The target is the copper chaperone CopZ from Eubacteriales, or possibly one domain of it.

Target sequence: MVEAKNSVSMSTRVGGLSDEGGKKEIEHNLMQVDGVQDVQVSLDEKKVTVNFDQTVISNDYILRTLNSLGYSPYIEY

Starting nanobody, numbered sequentially along the chain: QLQLVESGGGLVQAGGSMRLSCAASRNVARDTLGWHRQAPGKQRELVAKIFGGVEIYADSVKGRFTISRDNTKNTVYLQMNSLKVEDTAVYYCAATLDSTGETYWGQGTQVTVSS

Computed backbone of the complex, before any changes:
Amino acid sequence: MVEAKNSVSMSTRVGGLSDEGGKKEIEHNLMQVDGVQDVQVSLDEKKVTVNFDQTVISNDYILRTLNSLGYSPYIEY
Amino acid sequence: QLQLVESGGGLVQAGGSMRLSCAASRNVARDTLGWHRQAPGKQRELVAKIFGGVEIYADSVKGRFTISRDNTKNTVYLQMNSLKVEDTAVYYCAATLDSTGETYWGQGTQVTVSS
């Protein structure tokens, strides 16, 4: 069971995600980040969902991590 | 200044659904939009927020609530499904301007979930 007092779920679409290799890379790297509780990646939706403790890490850090791995968050205006 | 007008609140039975709307008085496409709630005797808490294509939800509502926006109408929505008595609260629309970091709030709309 995840300690949920300050936990949130962030979802974003990403570019560069095309295959199982990319999915596994995202899952592995984000699960290493202190404060990350769960990572789910959808190849069909090109979407990453992260549960994390916002008192430990920020959503900005998670987004920058995705960008640094080559999976830049897709922003629609 | 930015004005935010909520609508859609009311009374609903547990297990039911409700959709809240919040219209902004000007373009907010680049801003962070969100919903917070405050139950009697409790502090205001984040429910959901959206900026660009990024959606963030409190764990207590994940999988049941969906935030969305329509930039052509400068409107943010909260679709609330599988409502529980503990979701009863005043729900506030919020906008945080990308340009200034300033947050504007609506007047709030009451949501009451009866068992």

Every structure and every effect on binding described here is a computed prediction, not a measurement.

## Candidate 1: A29N, R30Y, E55F

In the binder's CDR1, A29 grazes target Y77 and R30 rests against it. In CDR2, E55 forms a backbone hydrogen bond with target S11.

Predicted affinity rises, and this candidate becomes the parent, the design on which further changes are made. The new residues keep the same contacts, while binder K62 gains a hydrogen bond to target S9. Tyrosine may suit the ring of Y77, and phenylalanine may favor strand-like pairing, but no single change can be credited.

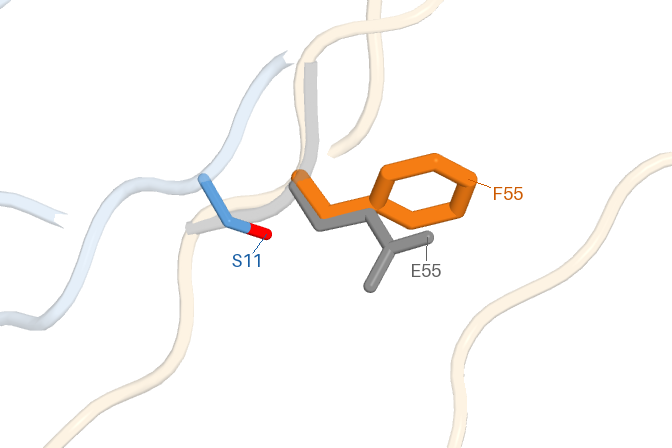
E55F beside target S11, with the old side chain gray, the new one orange and target residues blue. These views use one predicted model apiece and draw its polar contacts as dashes; a bond that most other predictions lack is treated as absent in the text.

## Candidate 2: K49Y, G52Y, A58Q

These CDR2 positions touch the target only lightly: K49 at N59, G52 at I75 and E76, and A58 at S7 and V8.

The result is a large predicted loss, and the parent stays. The binder cannot be placed reliably on the target, so there are no contacts to explain it. Light contact may not mean there is room for a larger side chain.

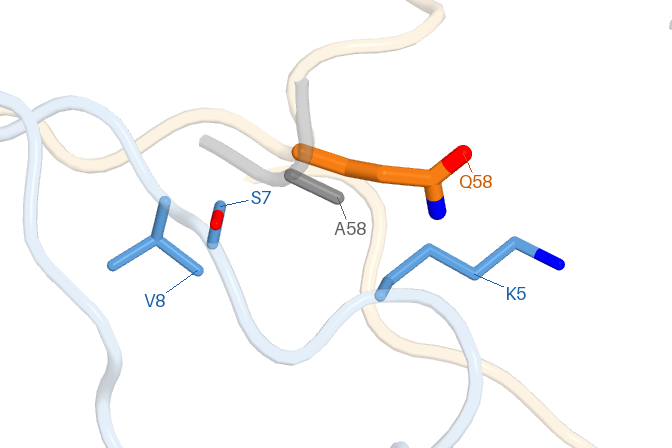
A58Q with target K5, S7 and V8.

## Candidate 3: Y30F, I56R, Y57R

Binder Y30 lies against target Y77, I56 nestles among target V8, M10 and N59, and Y57 pairs its backbone with target S9.

Together these changes are expected to hurt badly, and they are dropped. No dependable binding pose emerges. A plausible cause is the charge of R56 entering a largely nonpolar patch, although the other changes may contribute.

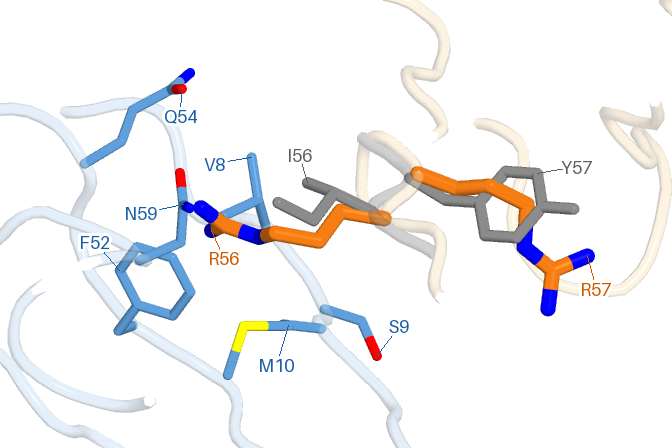
I56R and Y57R overlaid on the parent's pose, with target V8, S9, M10, F52, Q54 and N59.

## Candidate 4: N29G

N29, in the binder's CDR1, makes only glancing contact with target Y77.

Predicted affinity is essentially unchanged, so the parent keeps N29. Glycine brushes Y77 just as lightly, which suggests that the asparagine side chain adds little to the interface.

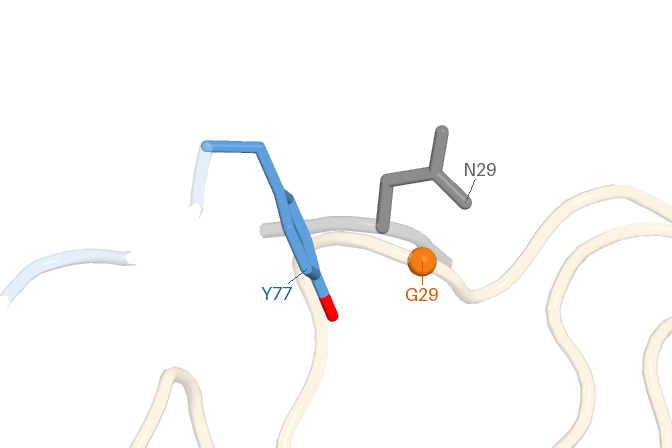
N29G near target Y77.

## Candidate 5: F55N, I56M

Binder F55 bonds through its backbone to target S11, and its neighbor I56 sits against target V8, M10 and N59.

Predicted affinity falls sharply, and neither change is kept. The binder's position becomes uncertain. Asparagine is a poor strand former and methionine is more flexible than the branched isoleucine, so either could loosen this stretch of CDR2.

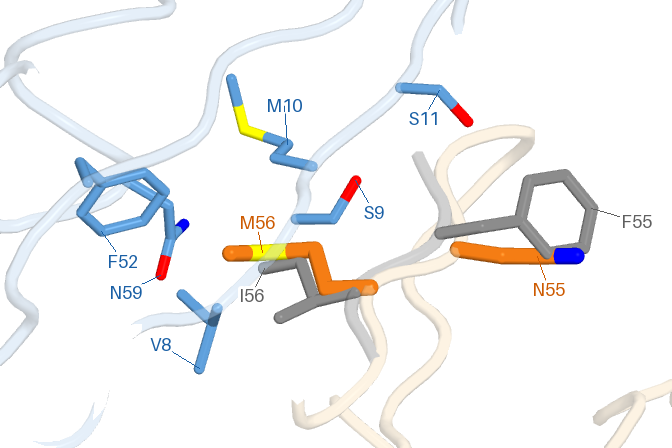
F55N and I56M overlaid on the parent's pose, with target V8, S9, M10, S11, F52 and N59.

## Candidate 6: F55K

Here only binder F55, the backbone partner of target S11, is replaced.

This alone brings a large predicted loss, with no trustworthy pose, and F55 stays. Lysine has the same backbone bonding groups, so the side chain evidently matters too. Its positive charge or its flexibility may be unwelcome here.

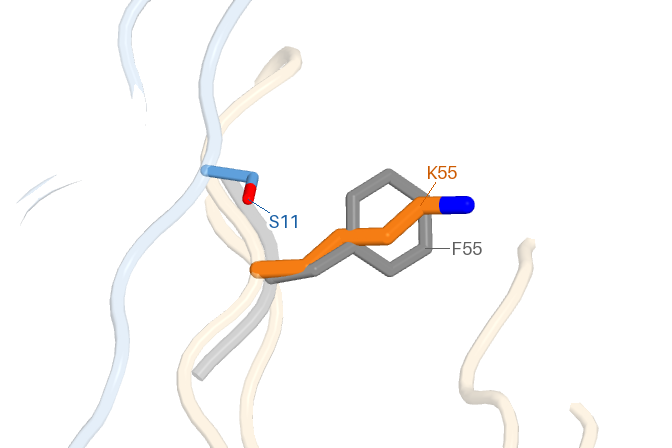
F55K next to target S11.

## Candidate 7: K49Q, G52Y, G53K

In CDR2, K49 skims target N59, and G52 skims target I75 and E76. Binder G53 lies at the edge of contact with target S11, T12, Y74, I75 and E76.

A steep fall in predicted affinity leaves the parent in place. The complex cannot be modelled with confidence. Glycine permits tight turns and close approaches, so replacing both glycines may distort the loop, though K49Q cannot be ruled out.

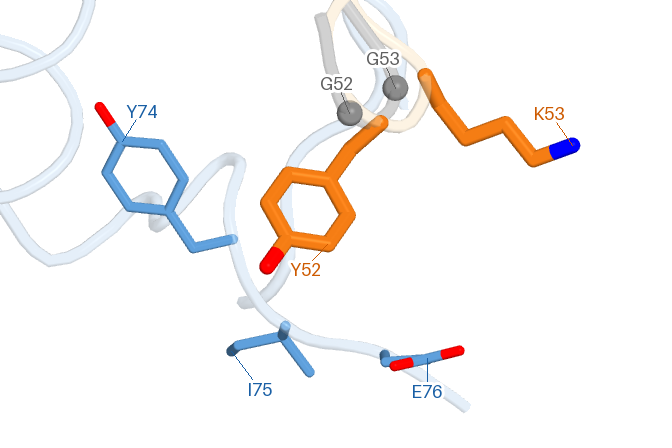
G52Y and G53K with target Y74, I75 and E76.

## Candidate 8: Y57W

Binder Y57, in CDR2, holds target S9 through a backbone hydrogen bond.

Tryptophan is expected to help, and this candidate becomes the parent. W57 keeps the backbone bond and also lies across target S9, M10, S11 and T49, while binder K62 loses its packing and hydrogen bond with S9. The larger ring probably covers enough of the target's strand surface to outweigh that loss. Small side chains such as serine and threonine can leave room for a broad, flat ring.

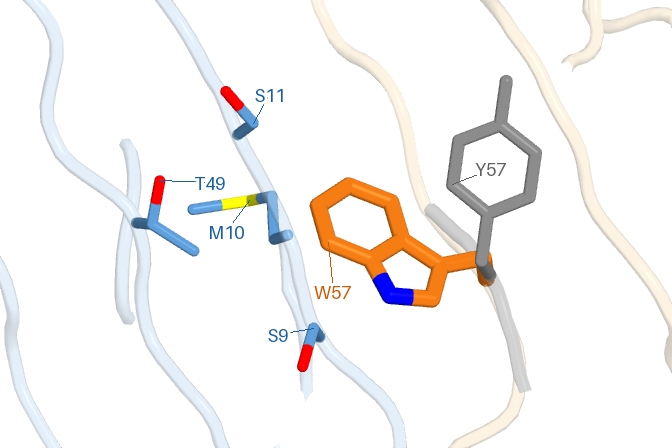
Y57W with target S9, M10, S11 and T49.

## Candidate 9: I56V

This change trims one carbon from binder I56, which contacts target V8, M10 and N59.

Predicted affinity holds level, and the parent retains isoleucine. V56 reaches the same target residues, and binder K49 gains a hydrogen bond to target N59 without a clear net benefit. Valine is also nonpolar and branched next to the backbone, which probably lets it do the same job.

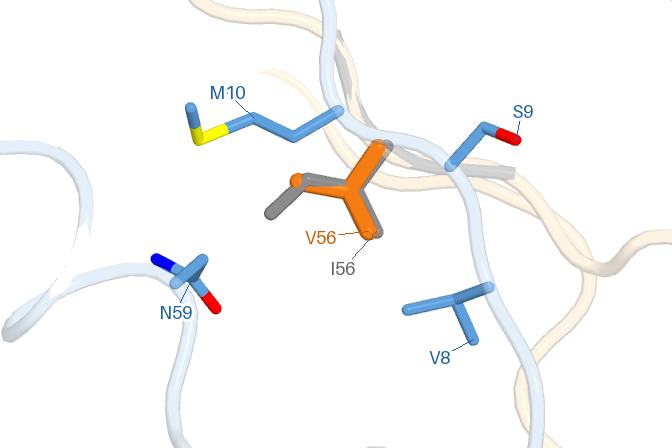
I56V among target V8, S9, M10 and N59.

## Candidate 10: G52R, W57R

Binder G52 just reaches target I75 and E76. W57 bonds to the backbone of target S9 and covers S9, M10, S11 and T49.

The pair produces a heavy predicted loss and is discarded. R57 keeps the backbone bond but gives up the ring's packing. Binder R52 now meets target Y77 and binder V54 meets target T12, while binder D59 comes close to the similarly charged target E3. Losing the tryptophan surface is a likely cause, but that repulsion or the missing glycine may add to it.

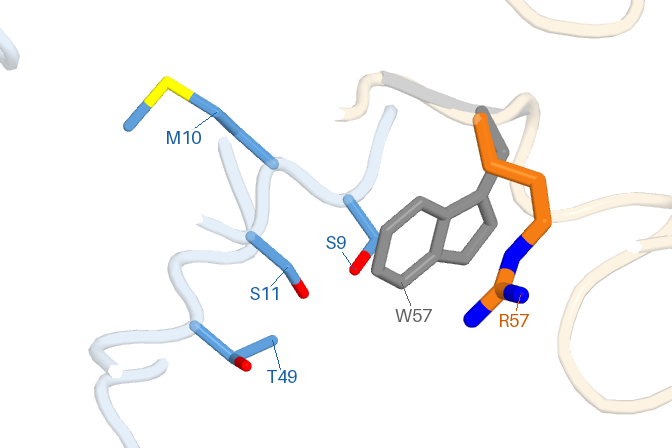
W57R with target S9, M10, S11 and T49.

## Candidate 11: F55T

A small polar residue replaces binder F55, whose main chain pairs with target S11.

There is no appreciable predicted gain or loss, so F55 remains. T55 preserves the backbone bond. An aromatic ring therefore seems unnecessary in this parent, and what threonine shares with phenylalanine may be a readiness to adopt a strand shape.

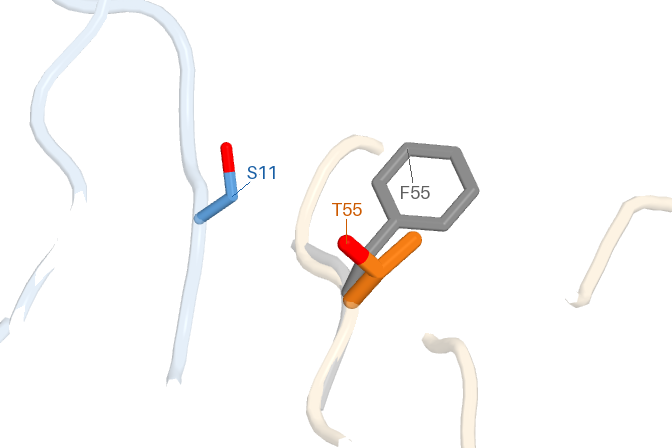
F55T beside target S11.

## Candidate 12: F55W

The same binder position, opposite target S11, now receives a larger ring.

Predicted affinity falls, and the parent is retained. The backbone bond survives, so the contacts do not explain the loss. Tryptophan is also comfortable in strands, but may be too bulky for this spot.

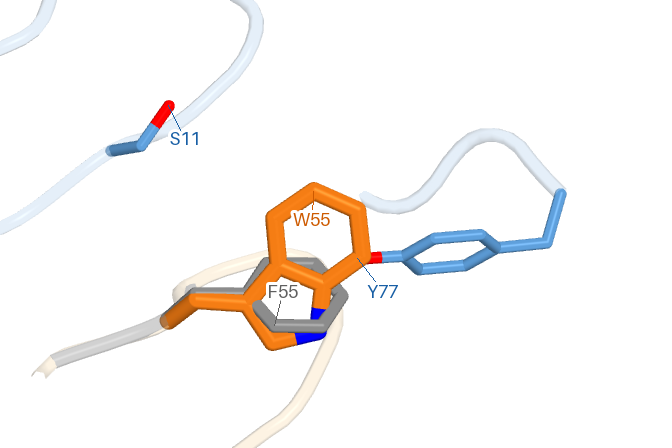
F55W with target S11 and Y77.

## Candidate 13: Y30F

This change removes the hydroxyl from binder Y30, which leans on target Y77.

It is expected to make little difference, and Y30 stays. F30 has no persistent contact with the target, which suggests that this CDR1 packing contributes little in the current parent.

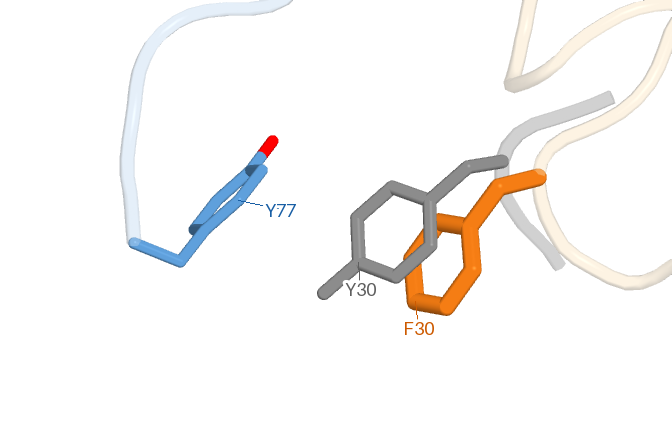
Y30F near target Y77.

## Candidate 14: V54Y, I56N, W57Q

Binder V54 touches target M10 and L63, and I56 touches target V8, M10 and N59. W57 spans target S9, M10, S11 and T49, with a backbone bond to S9.

Predicted affinity falls far below the parent's, and the changes are set aside. No convincing pose is found. Polar residues at 56 and 57 probably sacrifice nonpolar packing, and tyrosine may crowd position 54, but their effects cannot be separated.

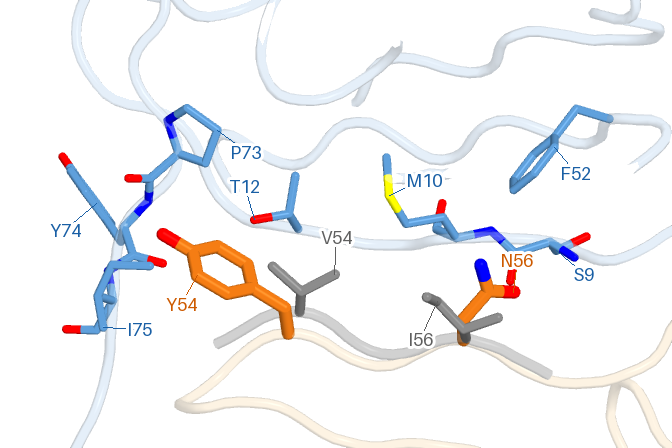
V54Y and I56N overlaid on the parent's pose, with target S9, M10, T12, F52, P73, Y74 and I75.

## Candidate 15: G53L, A58L

Binder G53 has faint contacts with target S11 to R13 and Y74 to E76, as does A58 with target S7 and V8.

The two leucines are expected to hurt and are not carried forward. L53 presses against target E76, while L58 only brushes target K5, S7 and V8. Binder D59 gains packing with target V8 and a hydrogen bond to S9. Added contacts need not be favorable: leucine is a poor partner for charged glutamate, and the loop may need its glycine.

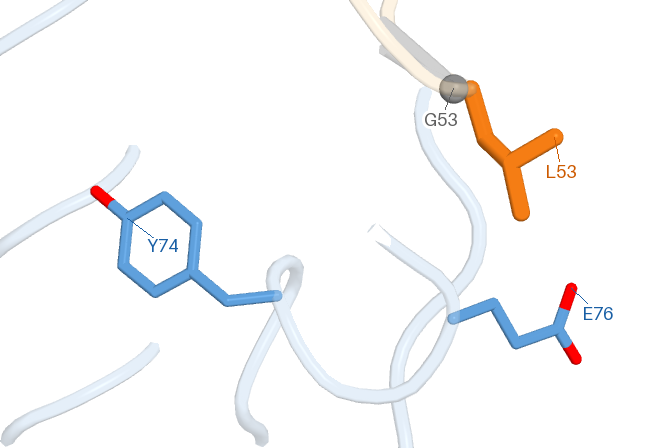
G53L with target Y74 and E76.

## Candidate 16: F51H, I56V

In CDR2, F51 rests on target L63, and I56 on target V8, M10 and N59.

The combination gives a predicted gain and becomes the parent. H51 leaves L63 and only grazes target Y77, V56 keeps its position's contacts, and binder K49 hydrogen bonds to target N59. I56V alone produced that bond in the same parent without a gain, which points to F51H, either itself or together with valine. The contacts do not show why histidine is favored.

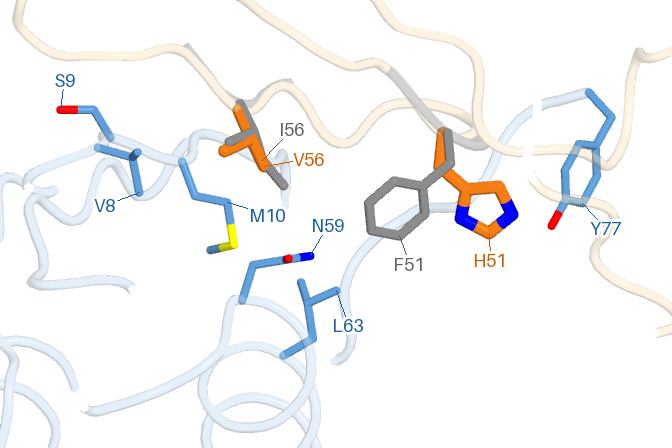
F51H and I56V with target V8, S9, M10, N59, L63 and Y77.

## What the predictions favor

The best design overall is candidate 16, which carries A29N, R30Y, F51H, E55F, I56V and Y57W. Its predicted affinity is far above that of the starting nanobody, and its interface is modelled with moderate confidence.

Final sequence: QLQLVESGGGLVQAGGSMRLSCAASRNVNYDTLGWHRQAPGKQRELVAKIHGGVFVWADSVKGRFTISRDNTKNTVYLQMNSLKVEDTAVYYCAATLDSTGETYWGQGTQVTVSS

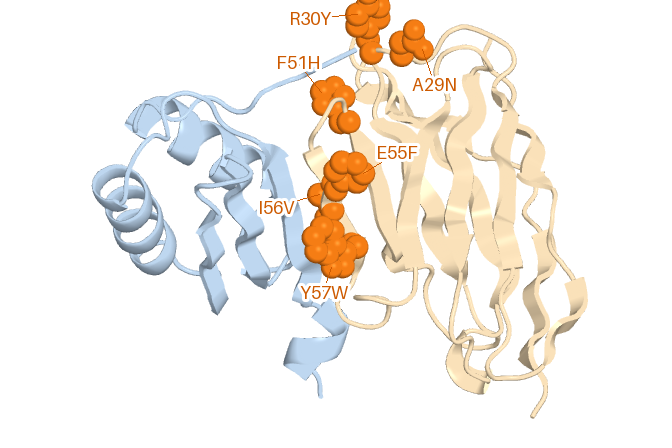
The final complex, with the target pale blue, the binder pale orange and side chains that differ from the start as orange spheres.

The predictions favor a binder that runs CDR2 and the adjoining framework along a target strand, with binder positions 55, 57 and 59 bonding backbone to backbone with target S11, S9 and S7. Side chains build on that pairing. Tryptophan is the best residue tried at 57, covering target S9 to S11 and T49. Position 56 suits a branched nonpolar residue, isoleucine or valine, against target V8, M10 and N59, while binder V54 meets target M10, T12 and L63. Binder K49 and D59 add hydrogen bonds to target N59 and N51, respectively.

Binder position 55 accepts phenylalanine or threonine, and histidine is favored at 51 alongside V56. CDR1 positions 29 and 30 tolerate the single changes tried.

The predictions argue against lysine or tryptophan at 55. They also disfavor candidates that put charged or polar residues in place of the packing side chains at 56 and 57, or bulky ones in place of G52, G53 and A58, although those changes appear only in combinations.